Nanobody design against the nickel metallochaperone HypA

A glutamate sits midway along the strand that the starting nanobody grips on HypA, a hydrogenase maturation nickel metallochaperone from an unclassified Bacillota. The structures here are predictions and every outcome is inferred from them, with nothing measured.

Target sequence: MHDTFLFENIKKEVFAICEKIEIKKLTKMNVSVYEDSHVNEETLYHCLKETNNPLIGQWTKVEVEYNNPERLTAIINQVEGESFETSI

Starting nanobody, numbered sequentially: QVKLQQSGGGLVQPGGSLRLSCAASESISSTDIMGWYRQAPGNQRELVATITGGGTTNYADSVKGRFTISRDNAKNTVYLQMNNLEPGDTAVYYCNLERLLGPHRLALYWGQGTQVTVSS

Predicted structure:
Amino acid sequence: MHDTFLFENIKKEVFAICEKIEIKKLTKMNVSVYEDSHVNEETLYHCLKETNNPLIGQWTKVEVEYNNPERLTAIINQVEGESFETSI
Amino acid sequence: QVKLQQSGGGLVQPGGSLRLSCAASESISSTDIMGWYRQAPGNQRELVATITGGGTTNYADSVKGRFTISRDNAKNTVYLQMNNLEPGDTAVYYCNLERLLGPHRLALYWGQGTQVTVSS
Repeated sequence: MHDTFLFENIKKEVFAICEKIEIKKLTKMNVSVYEDSHVNEETLYHCLKETNNPLIGQWTKVEVEYNNPERLTAIINQVEGESFETSI
Repeated sequence: QVKLQQSGGGLVQPGGSLRLSCAASESISSTDIMGWYRQAPGNQRELVATITGGGTTNYADSVKGRFTISRDNAKNTVYLQMNNLEPGDTAVYYCNLERLLGPHRLALYWGQGTQVTVSS
């Protein structure tokens, strides 16, 4: 993969965000990467899914924008998910 | 989609001050929580400060007494005043908006990040 650092940075950051705010299911994420990146919605989804983290599933929508001038980092624009499930 | 546009930041000597700004592209409601996080190299993002629509604030222990969060609802903008800066405050600072979409559903929006460097 040309963008190994970028995939690892996105994965690390998104999982850390979800853990801190106690999201159980990641339903949507939106990231910005550099214009010619090999990161796209399909490759990023598969990268996340391969971790077998229960956060990621068929419910997870990944969106990628190509408007970040930095090549080695991504901007995490949005995280959306289900936090606590209280049986009430 | 809410977009958060950050401004401010930069290089400052220890003991100095900086003010960060973050403007939302949409009206922010009284139930939205806005805040600031920071991330140093090799670390996870950590909470710095939050402010509710009602004006209730919360601060990380490491910044209490030095940092002040404030909110201008008419301008859809949140500010972070950082005083008495230390080298340990060096990080990328991210503006955040937390919005409830339903009883157990959250959306988090993040700004693009602003570098703050405190260097002697």

The glutamate is target Glu80. The binder's CDR3 and following framework run alongside it, pairing backbone to backbone with target Asn77, Val79, Gly81 and Ser83. Nearby, a target helix presents Ile17 and Ile21. All changes are in the binder's CDR3, and each variant is compared with the working design, the best one so far.

Variant 1. R105K replaces an arginine that forms a salt bridge with target Glu80. Predicted affinity is essentially unchanged, and the change is not kept. Lysine retains the charge but only grazes target Thr27, Glu80, Gly81 and Glu82, which suggests that the bridge contributes little.

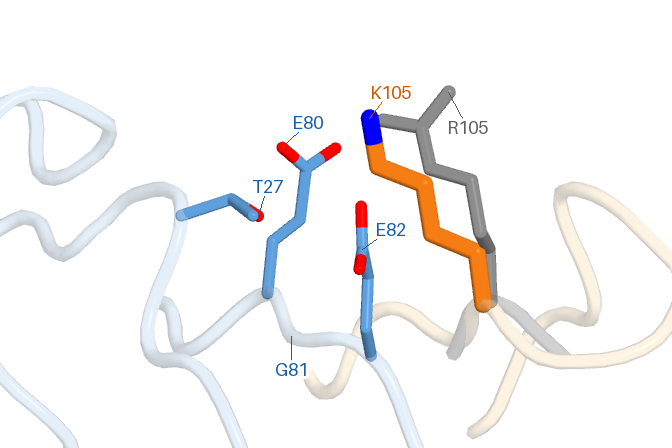
R105K beside target Thr27, Glu80, Gly81 and Glu82, with the old side chain gray, the new one orange and the target blue. Only one of the repeated predictions is pictured each time, with dashes for its possible hydrogen bonds; the description keeps to bonds found in a majority of the models.

Variant 2. L106Q alters a leucine whose backbone pairs with target Gly81. The variant is about level by the score, so leucine stays. Glutamine preserves the pairing, lies against target Ile21 and Ile23, and hydrogen bonds to the Ile21 backbone. The cost of sheltering a polar amide may offset these gains.

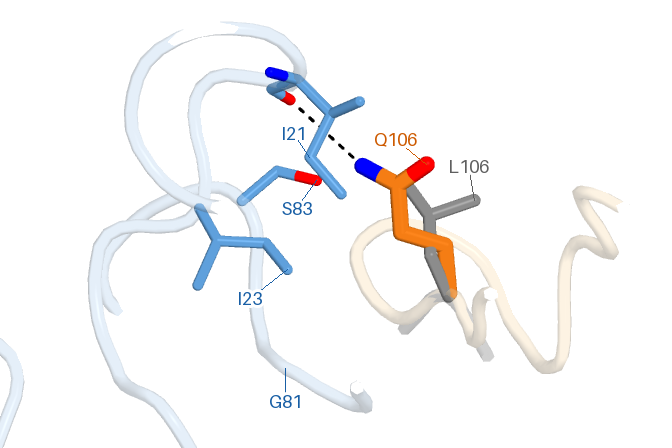
L106Q with target Ile21, Ile23, Gly81 and Ser83.

Variant 3. R105S swaps the arginine bridging to target Glu80 for a small, neutral residue. Predicted affinity holds steady and the working design stands. Serine just brushes target Gly81, while binder Gln112 gains contact with target Ile75. The positive charge appears dispensable.

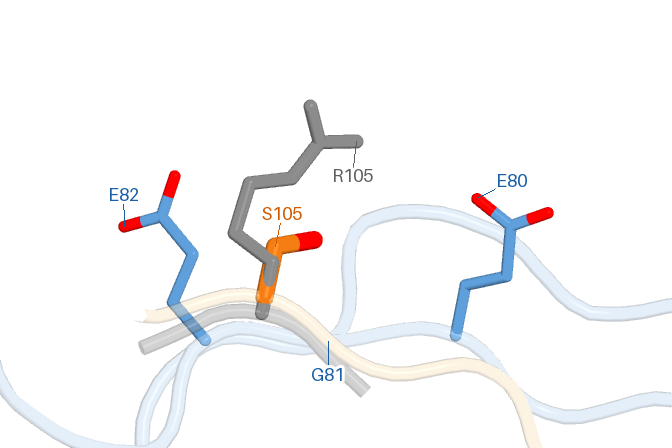
R105S near target Glu80, Gly81 and Glu82.

Variant 4. L108Y puts a ring in place of a leucine that rests against target Ile21 and pairs with the Val79 backbone. This is a poorer predicted binder and is dropped. The complex cannot be modelled with confidence, possibly because tyrosine is too bulky for the space beside the helix.

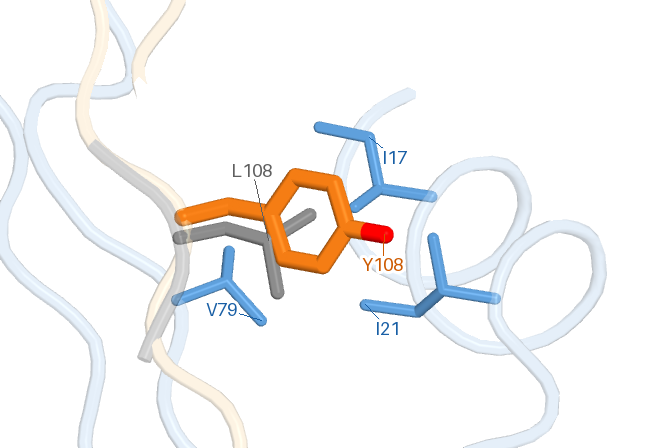
L108Y with target Ile17, Ile21 and Val79.

Variant 5. R105Y exchanges the arginine, with its salt bridge to target Glu80, for an aromatic residue. Predicted affinity is higher, and this becomes the working design. Tyrosine hydrogen bonds to target Thr27 and Glu80 and lies across both, along with Gly81 and Glu82, although binder Leu101 loses contact with Glu80. Glycine's lack of a side chain probably leaves a flat spot that suits the ring.

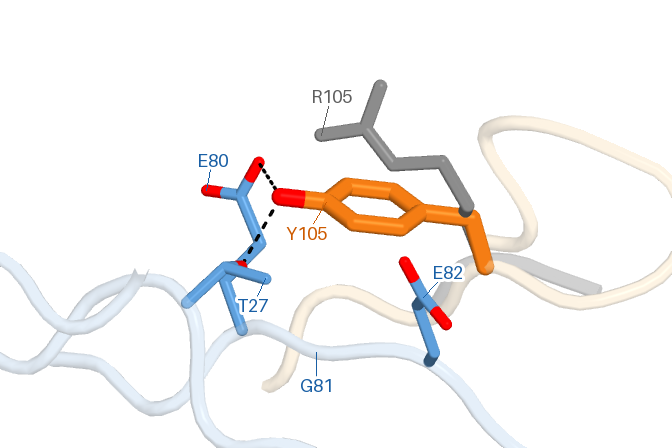
R105Y among target Thr27, Glu80, Gly81 and Glu82.

Variant 6. Y105A removes the ring and hydroxyl that engage target Thr27, Glu80, Gly81 and Glu82. The change is computed to be unfavorable, so tyrosine remains. Alanine makes only faint contact with Gly81 and Glu82, supporting the idea that the tyrosine side chain provides the earlier gain.

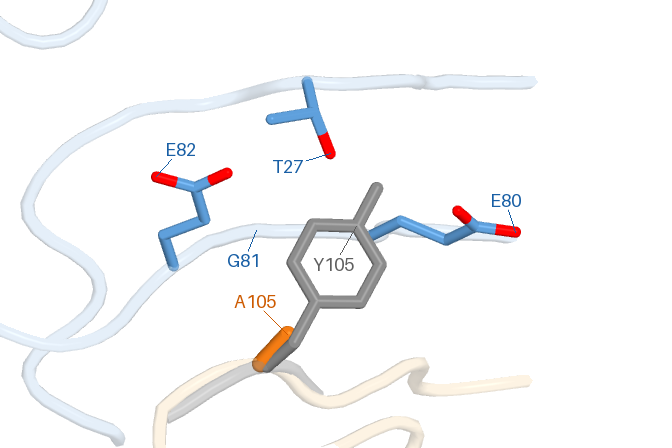
Y105A facing target Thr27, Glu80, Gly81 and Glu82.

Variant 7. Y105W substitutes a larger aromatic for the tyrosine bonded to target Thr27 and Glu80. Predicted affinity decreases sharply, and the variant is discarded. No reliable arrangement emerges. Since small residues do less harm here, a poor fit of the indole is a likelier cause than the missing hydroxyl alone.

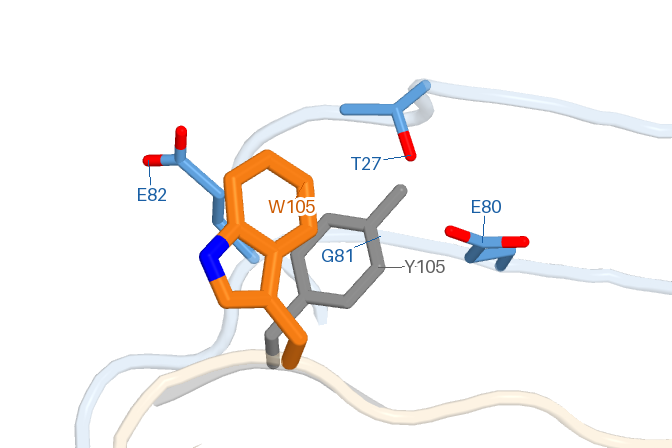
Y105W with target Thr27, Glu80, Gly81 and Glu82.

Variant 8. L108S shortens the leucine that touches target Ile21 and pairs with Val79. The result is a much better predicted binder and the new working design. Serine keeps the backbone pairing but gives up Ile21, and binder His104 gains contact with target Phe84. The contacts do not explain so large a gain. Given the tyrosine result at this position, less bulk may let the strands settle together more easily.

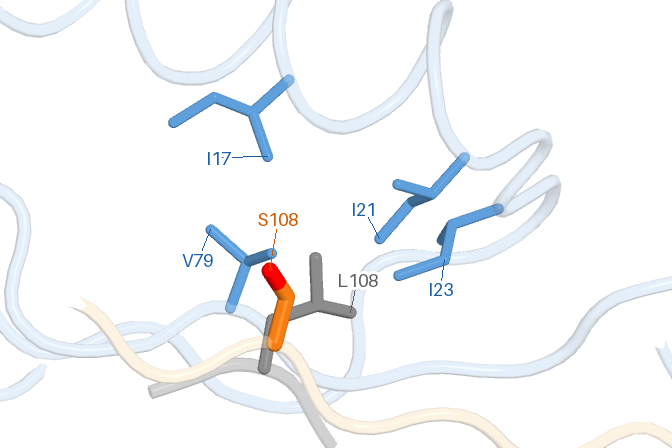
L108S beside target Ile17, Ile21, Ile23 and Val79.

Variant 9. Y105K returns a positive charge to the position where tyrosine spans target Thr27 and Glu80 through Glu82. It is inferior by the score and is not adopted. Lysine scarcely reaches Glu80 and Gly81. Binder Gln112 picks up target Ile75, but binder His104 loses its hydrogen bond to the target Phe84 backbone, and binder Gln1 leaves target Gln78. Despite the acidic surroundings, charge seems no substitute for a fitted ring.

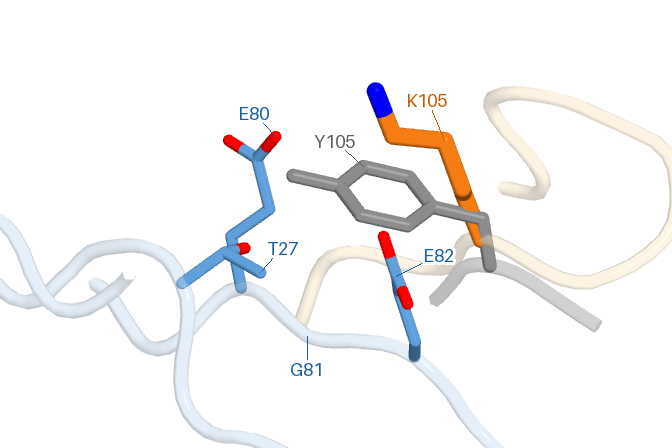
Y105K near target Thr27, Glu80, Gly81 and Glu82.

Variant 10. Y109P replaces a tyrosine that leans on target Gln78. Predicted affinity is far lower, and the change is rejected. The binder's placement becomes uncertain. Besides removing the ring, proline constrains the backbone between two residues that pair with the target, which probably distorts the strand.

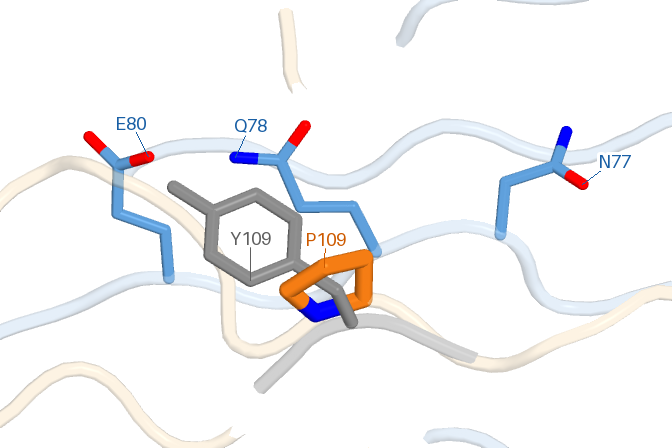
Y109P laid onto the earlier design's pose, with target Asn77, Gln78 and Glu80.

Variant 11. A107T enlarges an alanine that sits against target Glu80. Predicted affinity increases greatly, and the change joins Tyr105 and Ser108 in the working design. Threonine keeps that contact and hydrogen bonds to target Gln78, Glu80 and the Val79 backbone. Binder Tyr109 now bonds to Gln78 too, and binder Gln44 and Arg45 meet the target helix at Ala16 and Ile17, though binder Gln1 and His104 lose contact with target Gln78 and Phe84, respectively. A hydroxyl on a strand-favoring residue likely suits this polar face.

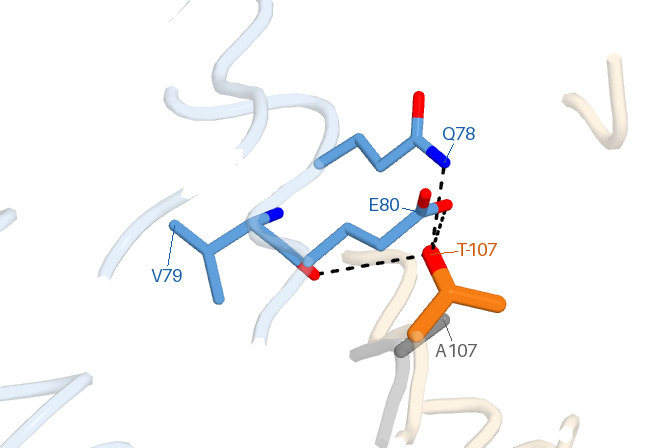
A107T with target Gln78, Val79 and Glu80.

Variant 12. P103N replaces a proline whose backbone hydrogen bonds to target Thr86. This is computed to be strongly unfavorable, and proline stays. The prediction yields no dependable complex. Asparagine could in principle make the same backbone bond, so the loss may come from a more flexible loop.

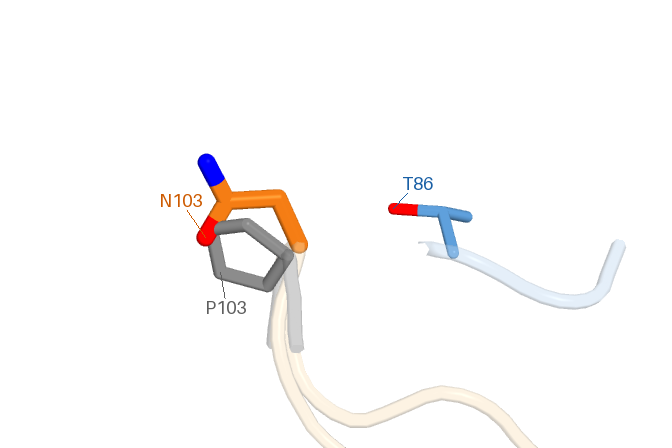
P103N laid onto the earlier design's pose, beside target Thr86.

Variant 13. L106Y changes the leucine that now contacts target Ile23 as well as pairing with Gly81. The variant is a far poorer predicted binder and is set aside. With no trustworthy structure to inspect, crowding by the rigid ring is only a plausible explanation.

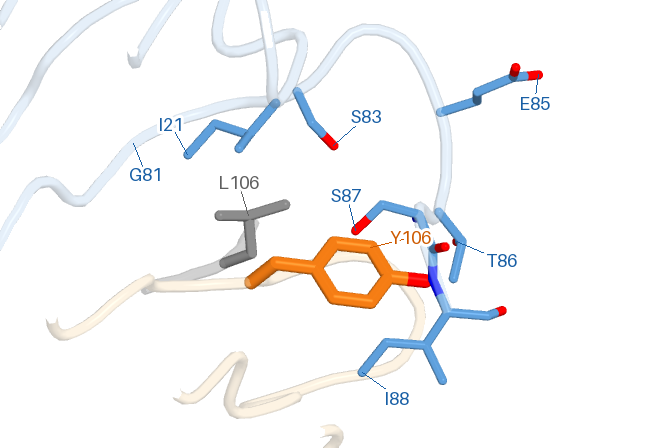
L106Y laid onto the earlier design's pose, with target Ile21, Gly81, Ser83 and Glu85 through Ile88.

Variant 14. L106S trims the same leucine, the neighbor of target Ile23 and Gly81. Predicted affinity is much lower, so leucine is retained. The binding mode is again unresolved. Serine may be too short to reach Ile23, whereas glutamine, tolerated in an earlier design, is close to leucine in size.

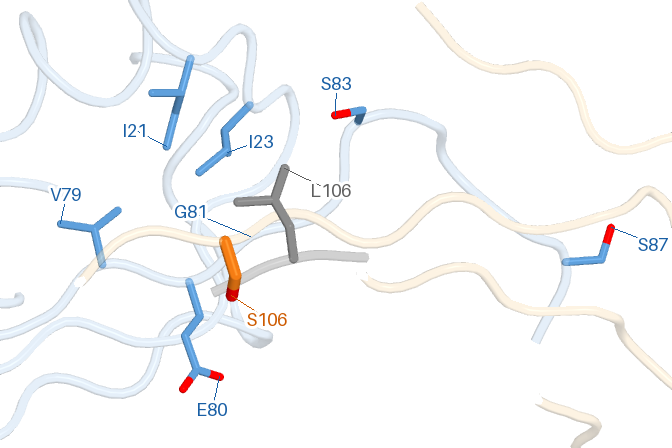
L106S with target Ile21, Ile23, Val79 through Gly81, Ser83 and Ser87.

Variant 15. H104L replaces a histidine that pairs through its backbone with target Ser83. It is far inferior by the score and is not carried forward. The model cannot place the binder with confidence. A backbone contact does not explain this preference, though leucine may sit badly in the largely polar surroundings.

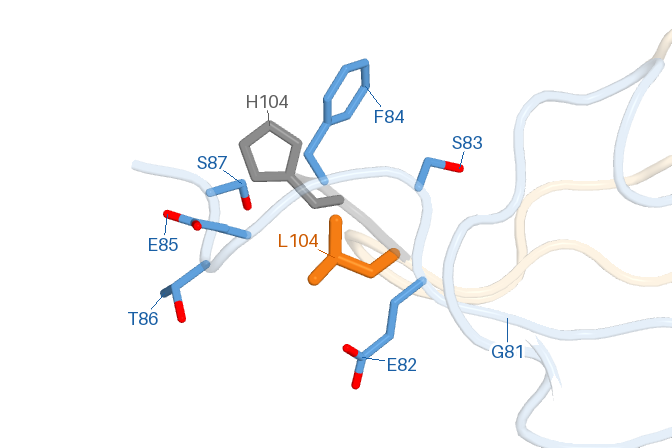
H104L alongside target Gly81 through Ser87.

Variant 16. T107I changes the threonine that hydrogen bonds to target Gln78, Val79 and Glu80. Predicted affinity decreases steeply, and threonine stays. No convincing complex forms. Isoleucine is also beta-branched, but it is larger and has no hydroxyl, so it probably crowds these polar groups without bonding to them.

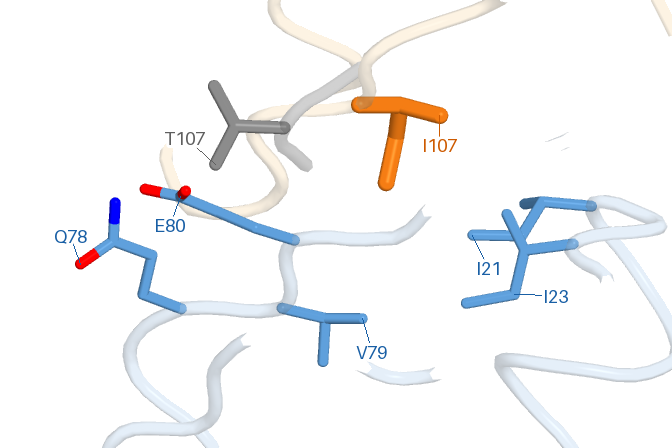
T107I with target Ile21, Ile23, Gln78, Val79 and Glu80.

The best design overall is variant 11, which combines R105Y, L108S and A107T. It is a far better predicted binder than the starting nanobody, and its interface is modelled with confidence.

Final sequence: QVKLQQSGGGLVQPGGSLRLSCAASESISSTDIMGWYRQAPGNQRELVATITGGGTTNYADSVKGRFTISRDNAKNTVYLQMNNLEPGDTAVYYCNLERLLGPHYLTSYWGQGTQVTVSS

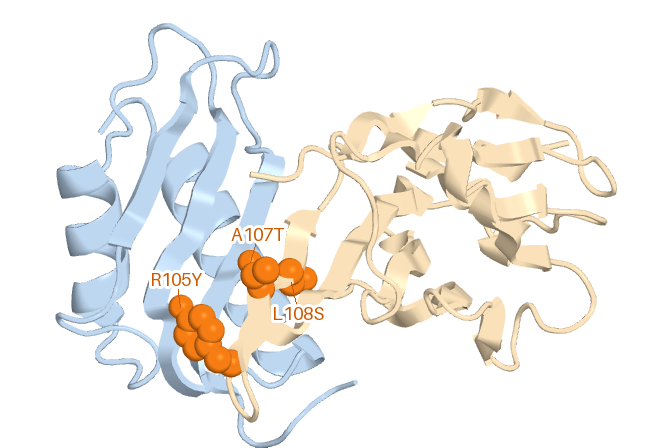
The final complex, with the target pale blue, the binder pale orange and the changed side chains as orange spheres.

The predictions favor a binder that pairs with the target backbone from Asn77 to Ser83 and fits its side chains closely around Glu80. On the binder, that means tyrosine at 105 to cover target Gly81 and bond with Thr27 and Glu80, threonine at 107 to engage Gln78 and Glu80, and a small residue such as serine at 108. Position 106 suits a medium-sized side chain that reaches target Ile23. Binder Pro103, His104 and Tyr109 are best retained, although each is tested against only one alternative. Framework salt bridges from binder Lys3 and Arg45 to target Glu65 and Glu13 flank the pairing, as does binder Trp110 against target Ile17, but these residues are untested.

The predictions disfavor tryptophan at 105, tyrosine at 106 or 108, serine at 106, leucine at 104, isoleucine at 107 and proline at 109. Around this acidic strand, they reward shape and neutral hydrogen bonds more than a positive charge at 105.